# Mutating a nanobody against a DUF4087 domain-containing protein

The target, a DUF4087 domain-containing protein from Pseudomonadota: MGKSVLYKRCASASASTASGDKSAAGQAENRCGWLVNPTPGNWWLVDKDAMWVFATQGNAEGAVAAGMDKLPDFDPTQYVNSNGNYGYGCACVKLITDPATRTVKSITGGKTLPLATCRKDKSLPAESKL

The starting nanobody (VHH): QVQLVETGGGLVQPGGSLRLSCAASGFTISDYVTGWARQVPGKGLEWVSYIETDGSINYQDSVKGRFTISRDNAKSTVYLQMNSLKPEDTAVYYCATESGRPQSPKSRVSWGQGTQVTVSS

Predicted complex (target, then binder):
């Protein structure tokens, strides 16, 4: 039985950098970690820094939605079914973010990875926390 | 076009019961994940219950034992029987369906208009 999952934010480290330009013309950041889909329509990437929300309850608009259409499907053997047919896998996703708010402005690409890649990465949250 | 129409909401006293119905059209209901989410005042949407394509049923912990989801494929209808209702169940209840594969980032959710359920003395 999976858990009911609403937004859970990892403890945020304050980023005091001035890199959050108003133009949002920043370069894509390649972020790697757990790509989580715990219930229908809920998608986020959990990396060493934050939980990067892509969609909640099926709501993903604009460049985020378009970017999600470009992401590959998981190999079923490299996906953990923690809640029926929902769960998580390992991925790298290219994100343009707003660093002041730690929100995703667009997704420009990505790839799935073997589960072992995220399992070996000690900077990521333990799977029990997903 | 996918259409989902909810009925059966209303005002009920604590401990009461309601049955929500979702009439679906434009797709074969058994081919998609279909179920119910709710918008609790001052909170975001949360899944309440859904039926997966293999028939597996999921419930939010707070409703287990009180709510029962069912599906009538011949009528293209999904039901939510809500018993032992509590004030914290007050919400707009939405029928929803997910197209595409559950493990695919390309999957999308379609929503109905919602039906209000109010549990108050």
């Amino acid at each position: 039985m999976g858990k009911s999952v609403l937004y859970k934010r990892c403890a945020s480290a304050s980023a005091s950098t001035a890199s959050g330009d108003k133009s949002a013309a920043g370069q894509a950041e390649n972020r790697c970690g757990w790509l989580v889909n715990p219930t229908p329509g809920n998608w986020w990437l959990v990396d060493k820094d934050a939980m990067w929300v892509f969609a909640t309850q099926g709501n993903a608009e604009g460049a985020v939605a378009a970017g999600m259409d470009k992401l590959p499907d998981f190999d079923p053997t490299q996906y953990v079914n923690s809640n029926g047919n929902y769960g998580y896998g390992c991925a790298c996703v290219k994100l343009i973010t707003d660093p002041a708010t730690r929100t995703v402005k667009s997704i420009t690409g990505g790839k799935t990875l073997p589960l072992a890649t995220c399992r070996k990465d000690k900077s990521l949250p333990a799977e029990s926390k997903l | 076009q996918v259409q989902l129409v909810e009925t059966g909401g209303g005002l009920v006293q604590p401990g009461g019961s309601l049955r929500l119905s979702c009439a679906a059209s434009g797709f074969t209901i058994s081919d998609y994940v279909t179920g119910w989410a709710r918008q609790v005042p001052g909170k975001g949407l949360e899944w309440v219950s859904y039926i997966e394509t293999d028939g597996s049923i999921n419930y939010q912990d707070s409703v287990k034992g009180r709510f029962t989801i069912s599906r009538d494929n011949a009528k293209s209808t999904v039901y939510l029987q809500m018993n032992s209702l509590k004030p914290e169940d007050t919400a707009v209840y939405y029928c929803a369906t997910e197209s595409g594969r559950p493990q695919s980032p390309k999957s999308r959710v379609s929503w109905g208009q919602g039906t209000q359920v109010t549990v108050s003395s």

The site consists mostly of loops. The binder's CDR3 lies along the target's acidic Asp69 and Asp73 and hydrophobic Trp43 and Leu71. CDR2 meets target Asn83, Asn85 and Tyr86, while the framework reaches target Pro40 and Gln57.

All structures and effects described here come from computation, and none was measured in an experiment. Residues are numbered sequentially along each chain, not by an antibody scheme, and every mutation is in the binder.

## Gln103Tyr + Pro105Leu + Val109His

In CDR3, Gln103 rests against target Tyr79, Pro105 against target Trp43 and Leu71, and Val109 against target Gly58. What happens when all three grow larger?

The mutant is predicted to bind far worse and is dropped. It cannot be placed reliably on the target. Crowding or loss of proline's rigidity may be responsible, but no single mutation can be blamed.

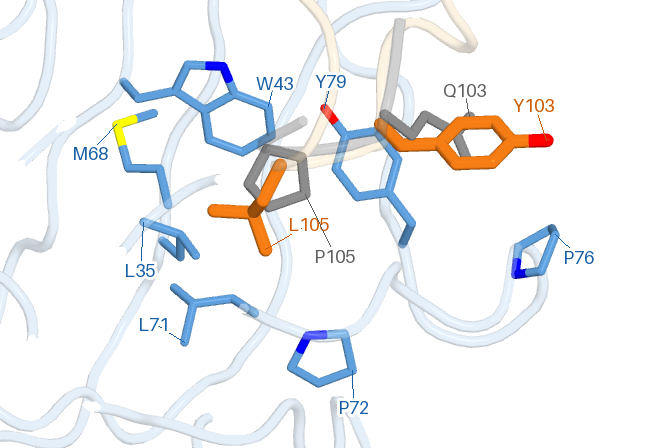
Gln103Tyr and Pro105Leu, with old side chains in gray, new ones in orange and target residues, including Trp43, Leu71 and Tyr79, in blue. Dashes in these pictures mark polar contacts in a single prediction; the text goes by what most predictions agree on, which may be fewer bonds.

## Tyr59Met

Tyr59 in CDR2 makes no lasting contact with the target. Does a methionine here matter?

Predicted binding improves, and Met59 is carried forward. It has no stable target partner either, so the contacts do not explain the gain.

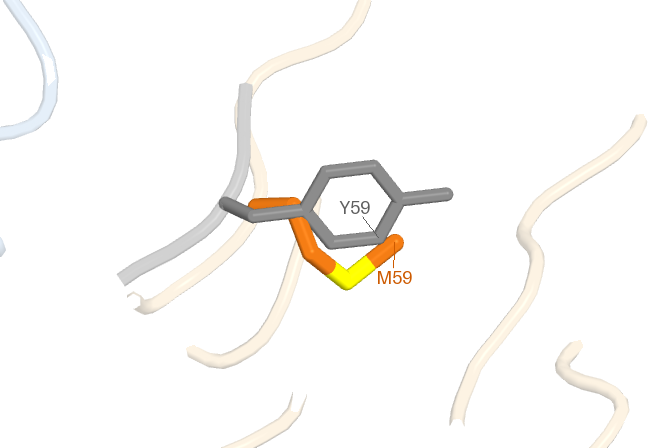
Tyr59Met, with no target residue near enough to be drawn.

## Ser99Asp + Gln103Arg

Binder Ser99 has no regular partner on the target, and Gln103 touches target Tyr79. How does CDR3 fare with aspartate and arginine in their places?

This mutant is predicted to bind better and becomes the best design so far. Arg103 lies along target Phe74, Pro76 and Tyr79, and hydrogen-bonds to the Phe74 backbone through both main chain and side chain. Asp99 stays unengaged, and binder Pro102 leaves target Tyr86. Arginine's long reach across these rings is the likelier cause, although the mutations are not tested separately.

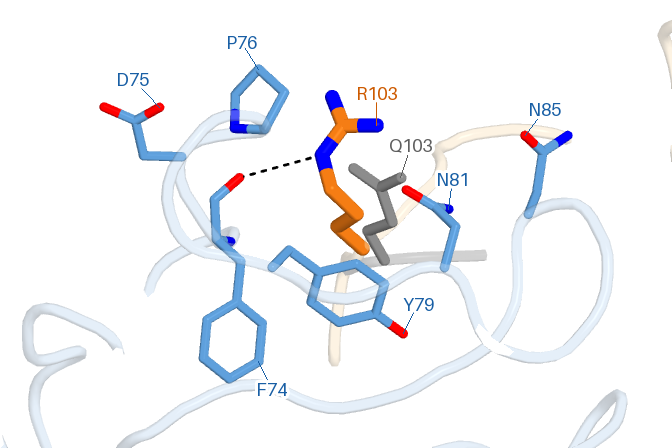
Gln103Arg beside target Phe74, Pro76 and Tyr79.

## Glu98Asp + Ser104Tyr + Val109Ala

Binder Glu98 touches target Pro40 and hydrogen-bonds to target Tyr86 and the Gly41 backbone. Ser104 bonds to target Asp73, and Val109 meets target Gly58. What follows from shortening 98 and 109 while enlarging 104?

Predicted binding is much worse, so none is kept. Asp98 loses Gly41, Tyr104 touches Asp73 without a hydrogen bond, and Ala109 moves to Pro40. The whole binder shifts, pulling its Leu45 off target Gln57. The original side-chain lengths probably help keep the interface aligned.

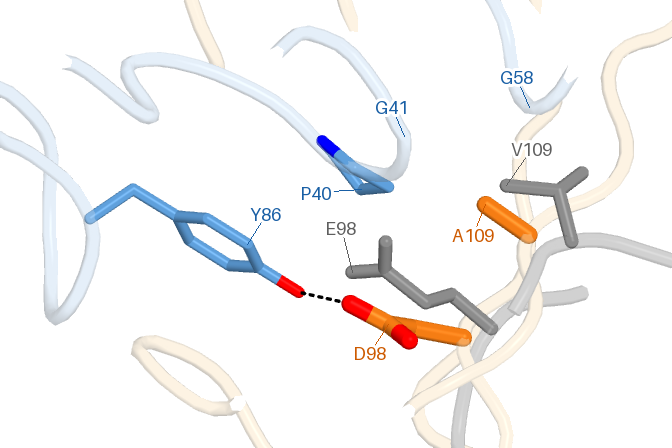
Glu98Asp and Val109Ala with target Pro40, Gly41, Gly58 and Tyr86.

## Arg103Ile + Ser104Asp

Binder Arg103 spans target Phe74, Pro76 and Tyr79, while Ser104 hydrogen-bonds to target Asp73. What do a branched hydrophobic residue and an acid do here?

The pair is predicted to bind far worse and is discarded. No dependable binding arrangement emerges. Repulsion between Asp104 and target Asp73 is plausible, as is a cost from losing arginine's reach.

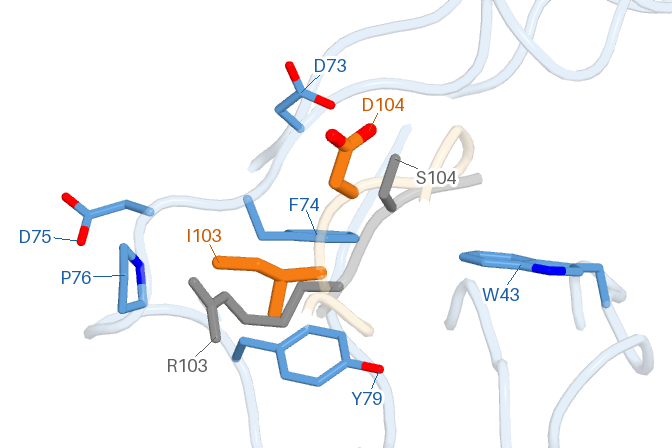
Arg103Ile and Ser104Asp near target Asp73, Phe74 and Tyr79.

## Arg103Ile + Lys106Trp

Binder Lys106 forms a salt bridge with target Asp73, touches target Asp69 and bonds to the backbone of target Leu71. What if it becomes tryptophan while Arg103, beside target Phe74, becomes isoleucine?

Modelled binding is again far worse, and both mutations are left behind. The binder's position is too uncertain to assign contacts. Removing two positive charges from a loop facing acidic residues is a likely cause.

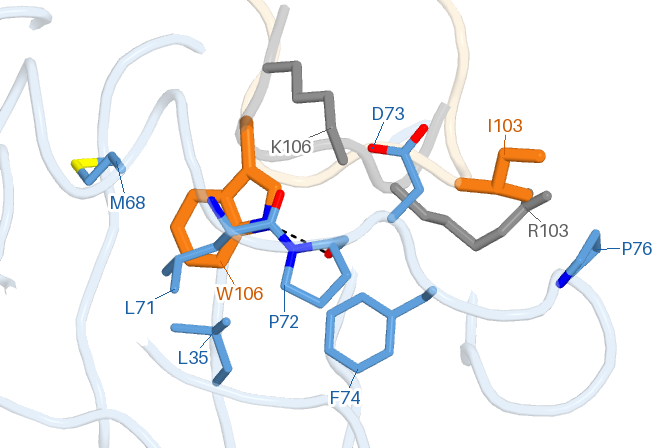
Lys106Trp and Arg103Ile with target Leu71, Asp73 and Phe74.

## Arg103Gly

Binder Arg103 holds the backbone of target Phe74 and covers target Pro76 and Tyr79. What is the effect of removing just this side chain?

The mutant is predicted to bind much worse, so arginine stays. Gly103 trades those contacts for a backbone hydrogen bond to target Asn37. Binder Glu52 also loses target Tyr86, and Glu98 loses target Gly41. This isolated change shows that position 103 matters, probably through both packing and loop shape, since glycine is very flexible.

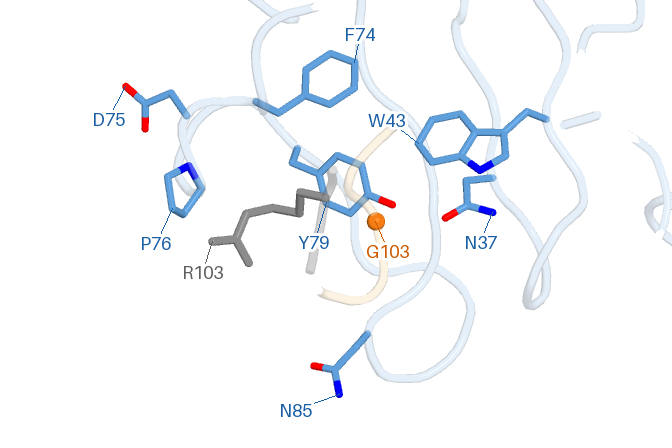
Arg103Gly among target Asn37, Phe74, Pro76 and Tyr79.

## Asn58Leu + Arg103Ser + Lys106Tyr

Asn58 in CDR2 only grazes target Asn83, whereas Arg103 bonds to target Phe74 and Lys106 pairs with target Asp73. How do leucine, serine and tyrosine compare?

Together they make predicted binding far worse and are not retained. The complex has no trustworthy geometry. Losing both basic side chains could account for this, and the effect of Leu58 remains unknown.

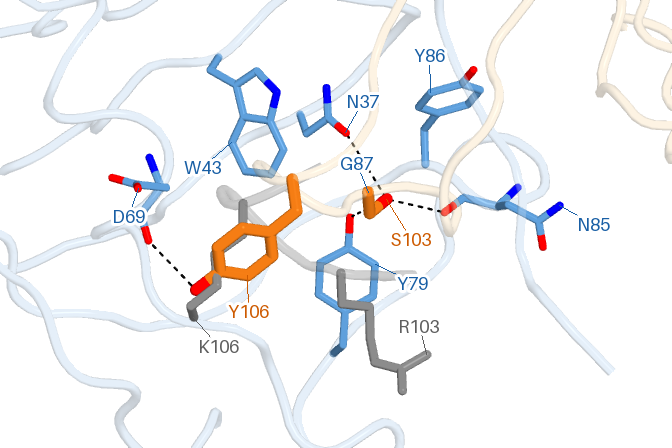
Arg103Ser and Lys106Tyr with target Trp43, Asp69 and Tyr79.

## Asn58Trp + Arg108Glu + Val109Pro

Binder Arg108 forms a salt bridge with target Asp69 and bonds to the backbone of target Ala65. Asn58 brushes target Asn83, and Val109 sits on target Gly58. What comes of reversing the charge at 108 while adding tryptophan and proline?

This combination is predicted to bind much worse and is set aside. In a shifted complex, Trp58 gains contacts with target Thr39 and Asn83, and Pro109 still meets Gly58. Glu108, however, puts a negative charge beside Asp69, a repulsion that may outweigh the added contacts.

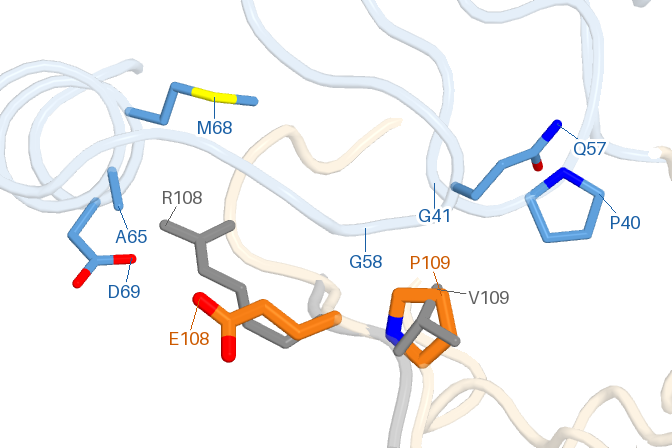
Val109Pro and Arg108Glu near target Gly58, Ala65 and Asp69.

## Arg103Gly + Lys106Asn

Binder Arg103 and Lys106 engage neighbouring target residues, Phe74 and Asp73. What happens with glycine and asparagine instead?

Computed binding is far worse, and the best design so far stands. Gly103 bonds to target Asn37, while Asn106 keeps only the contact with target Asp69. The binder moves, and its Leu45 and Trp47 lose hydrogen bonds to target Gln57. A new salt bridge from binder Arg101 to Asp73 apparently cannot compensate.

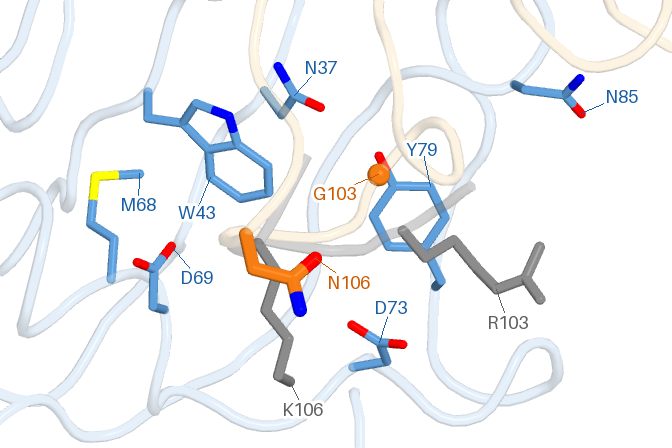
Arg103Gly and Lys106Asn with target Asn37, Asp69 and Asp73.

## Met59Tyr + Glu98Ser + Arg103Gly

Binder Met59 has no stable target contact, Glu98 bonds to target Gly41 and Tyr86, and Arg103 bonds to target Phe74. What results from restoring Tyr59 and trimming the other two?

The mutant is predicted to bind far worse and is not adopted. Tyr59 remains unengaged, and Ser98 and Gly103 merely skim the target as the binder shifts. The small residues probably cannot span the gap, though Arg103Gly is costly enough alone to obscure the others' share.

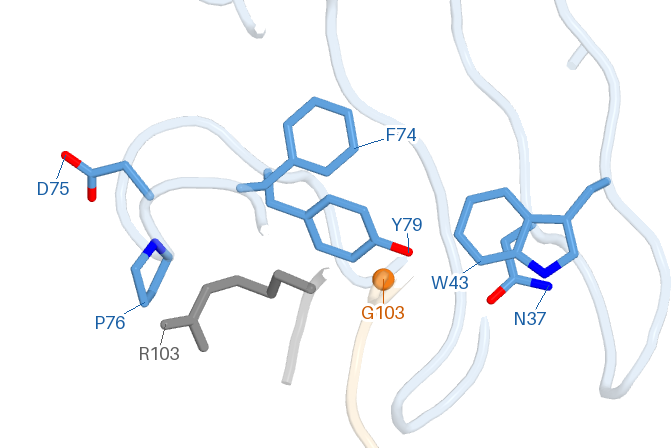
Arg103Gly with target Trp43, Phe74 and Tyr79.

## Arg103Tyr + Lys106Ser

Binder Arg103 covers target Phe74, Pro76 and Tyr79, and Lys106 reaches target Asp69, Leu71 and Asp73. Can tyrosine and serine fill these roles?

Predicted binding is much worse, so neither is kept. Tyr103 preserves the packing and main-chain bond, losing only the side-chain bond to Phe74. Ser106 loses Leu71 and Asp73, and binder Arg108 lets go of target Ala65. With so much preserved at 103, the missing lysine is the stronger suspect.

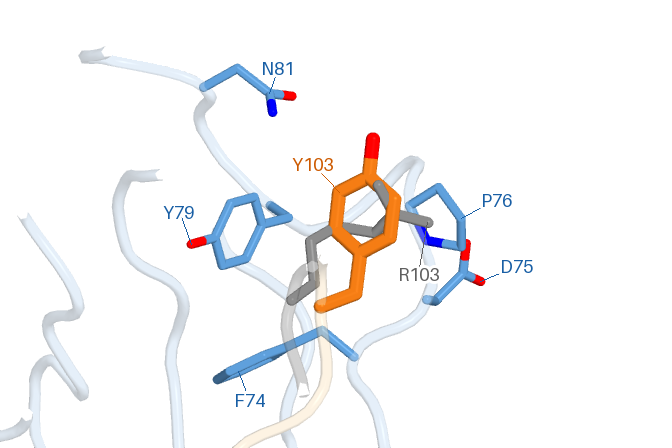
Arg103Tyr against target Phe74, Pro76 and Tyr79.

## Val33Met + Asp54Gly + Arg108Lys

Val33 in CDR1 lightly contacts target Pro40 and Tyr86, Asp54 in CDR2 has no consistent partner, and Arg108 engages target Ala65 and Asp69. How does the design respond to changing all three CDRs?

It is predicted to bind better, and all three mutations join the best design so far. Met33 settles against Pro40. Gly54 just reaches target Asn85, to which binder Thr53 now hydrogen-bonds. Lys108 loses the Ala65 bond but keeps the Asp69 salt bridge. Fuller hydrophobic contact and a more adaptable CDR2 may both help, but the credit cannot be divided.

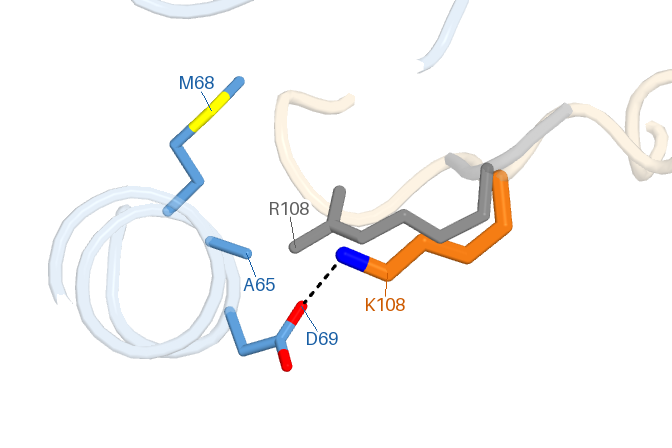
Arg108Lys beside target Ala65, Met68 and Asp69.

## Arg103Gly + Ser104Arg

Binder Arg103 lies on target Phe74, Pro76 and Tyr79, and Ser104 bonds to target Asp73. What if the arginine effectively moves one position along?

The mutant is predicted to bind worse and is dropped. Gly103 keeps the main-chain bond to Phe74 but none of the packing. Arg104 forms a salt bridge with Asp73, while binder Lys106 loses both Asp73 and target Leu71. The new charge pair seems only to replace an existing one.

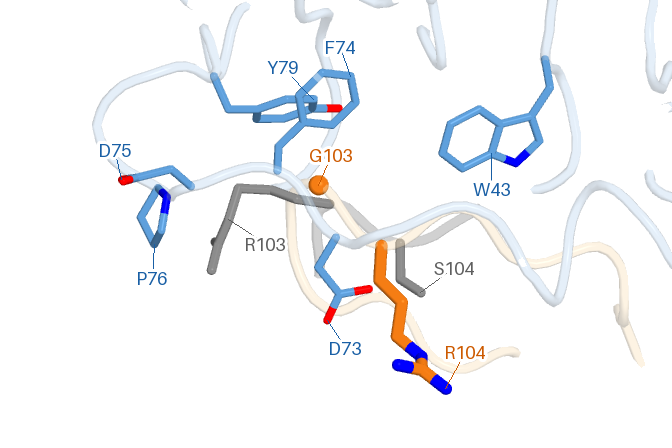
Arg103Gly and Ser104Arg near target Asp73, Phe74 and Tyr79.

## Arg101Leu + Arg103Asn + Ser104Arg

Binder Arg101 hardly reaches target Asp73, Ser104 hydrogen-bonds to it, and Arg103 holds target Phe74. What do leucine at 101, asparagine at 103 and arginine at 104 bring?

They bring far worse predicted binding and are discarded. Leu101 has no lasting contact, Asn103 touches target Tyr79 and bonds to the backbone of target Asn85, and Arg104 pairs with Asp73. The binder shifts, breaking hydrogen bonds from its Trp47, Thr53 and Lys106, which suggests that disturbing this loop carries costs across the interface.

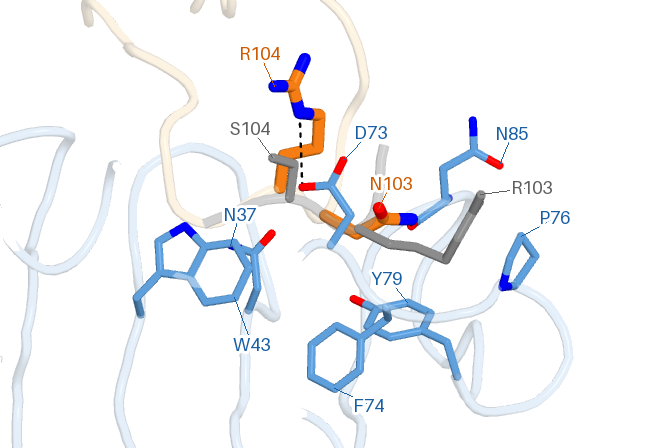
Arg103Asn and Ser104Arg with target Asp73, Tyr79 and Asn85.

## Ser104Arg

Binder Ser104 shares target Asp73 with Lys106. What does arginine at 104 do on its own?

Predicted binding is worse, so serine stays. Arg104 gains a salt bridge to Asp73, but Lys106 loses its own, along with its bond to target Leu71. That Leu71 bond disappears in every Arg104 mutant, suggesting that arginine displaces a better-placed lysine.

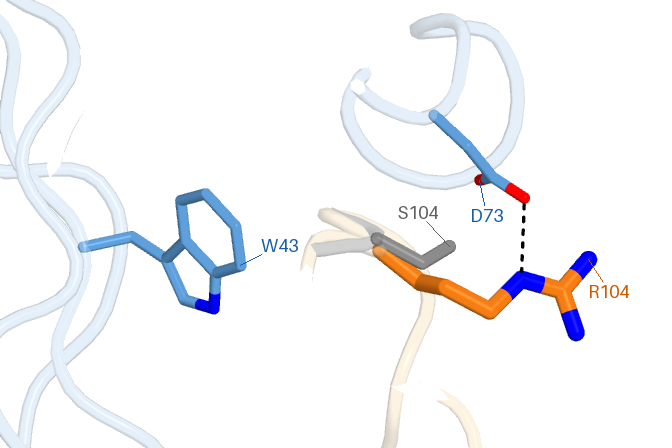
Ser104Arg beside target Trp43 and Asp73.

## Val33Met + Asp54Gly + Tyr59Met + Ser99Asp + Gln103Arg + Arg108Lys

The best design overall carries these six mutations. It is predicted to bind far better than the starting nanobody, and its interface is modelled with confidence.

Its sequence: QVQLVETGGGLVQPGGSLRLSCAASGFTISDYMTGWARQVPGKGLEWVSYIETGGSINMQDSVKGRFTISRDNAKSTVYLQMNSLKPEDTAVYYCATEDGRPRSPKSKVSWGQGTQVTVSS

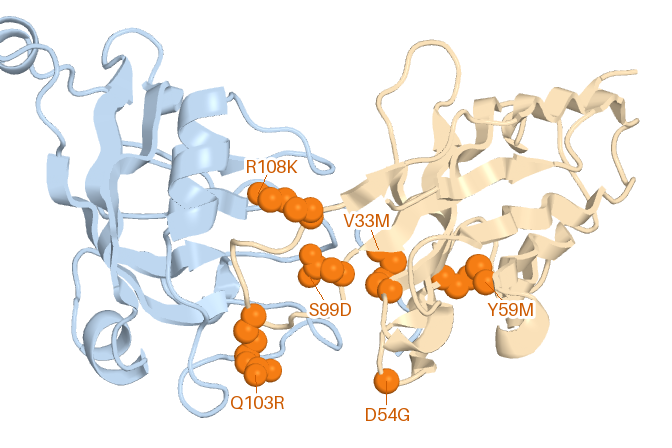
The final complex, with the target in pale blue, the binder in pale orange and side chains that differ from the start as orange spheres.

## What this target wants from a binder

The predictions favor a CDR3 with precisely placed positive charges: Lys106 for target Asp73, and lysine or arginine at 108 for target Asp69. They also favor a long side chain at 103, with arginine the best tried, lying across target Phe74, Pro76 and Tyr79. Small, polar Ser104 shares Asp73 with the lysine, and Pro105 covers target Trp43 and Leu71.

Elsewhere in the best model, binder Met33, Trp47, Tyr50 and Glu98 surround target Pro40, with Glu98 also bonding to target Tyr86. Polar Glu52 and Thr53 bond to target Asn85, Val109 rests on target Gly58, and framework Leu45, Trp47 and Trp111 hold target Gln57. Several of these positions are never varied, so their support comes from the modelled structure alone.

Single mutants argue against glycine at 103 and arginine at 104. Less directly, combined mutants argue against acids facing target Asp69 or Asp73, shortening Glu98, and replacing Pro105, Lys106 or Val109. A new contact tends not to improve predicted binding when it displaces an established one.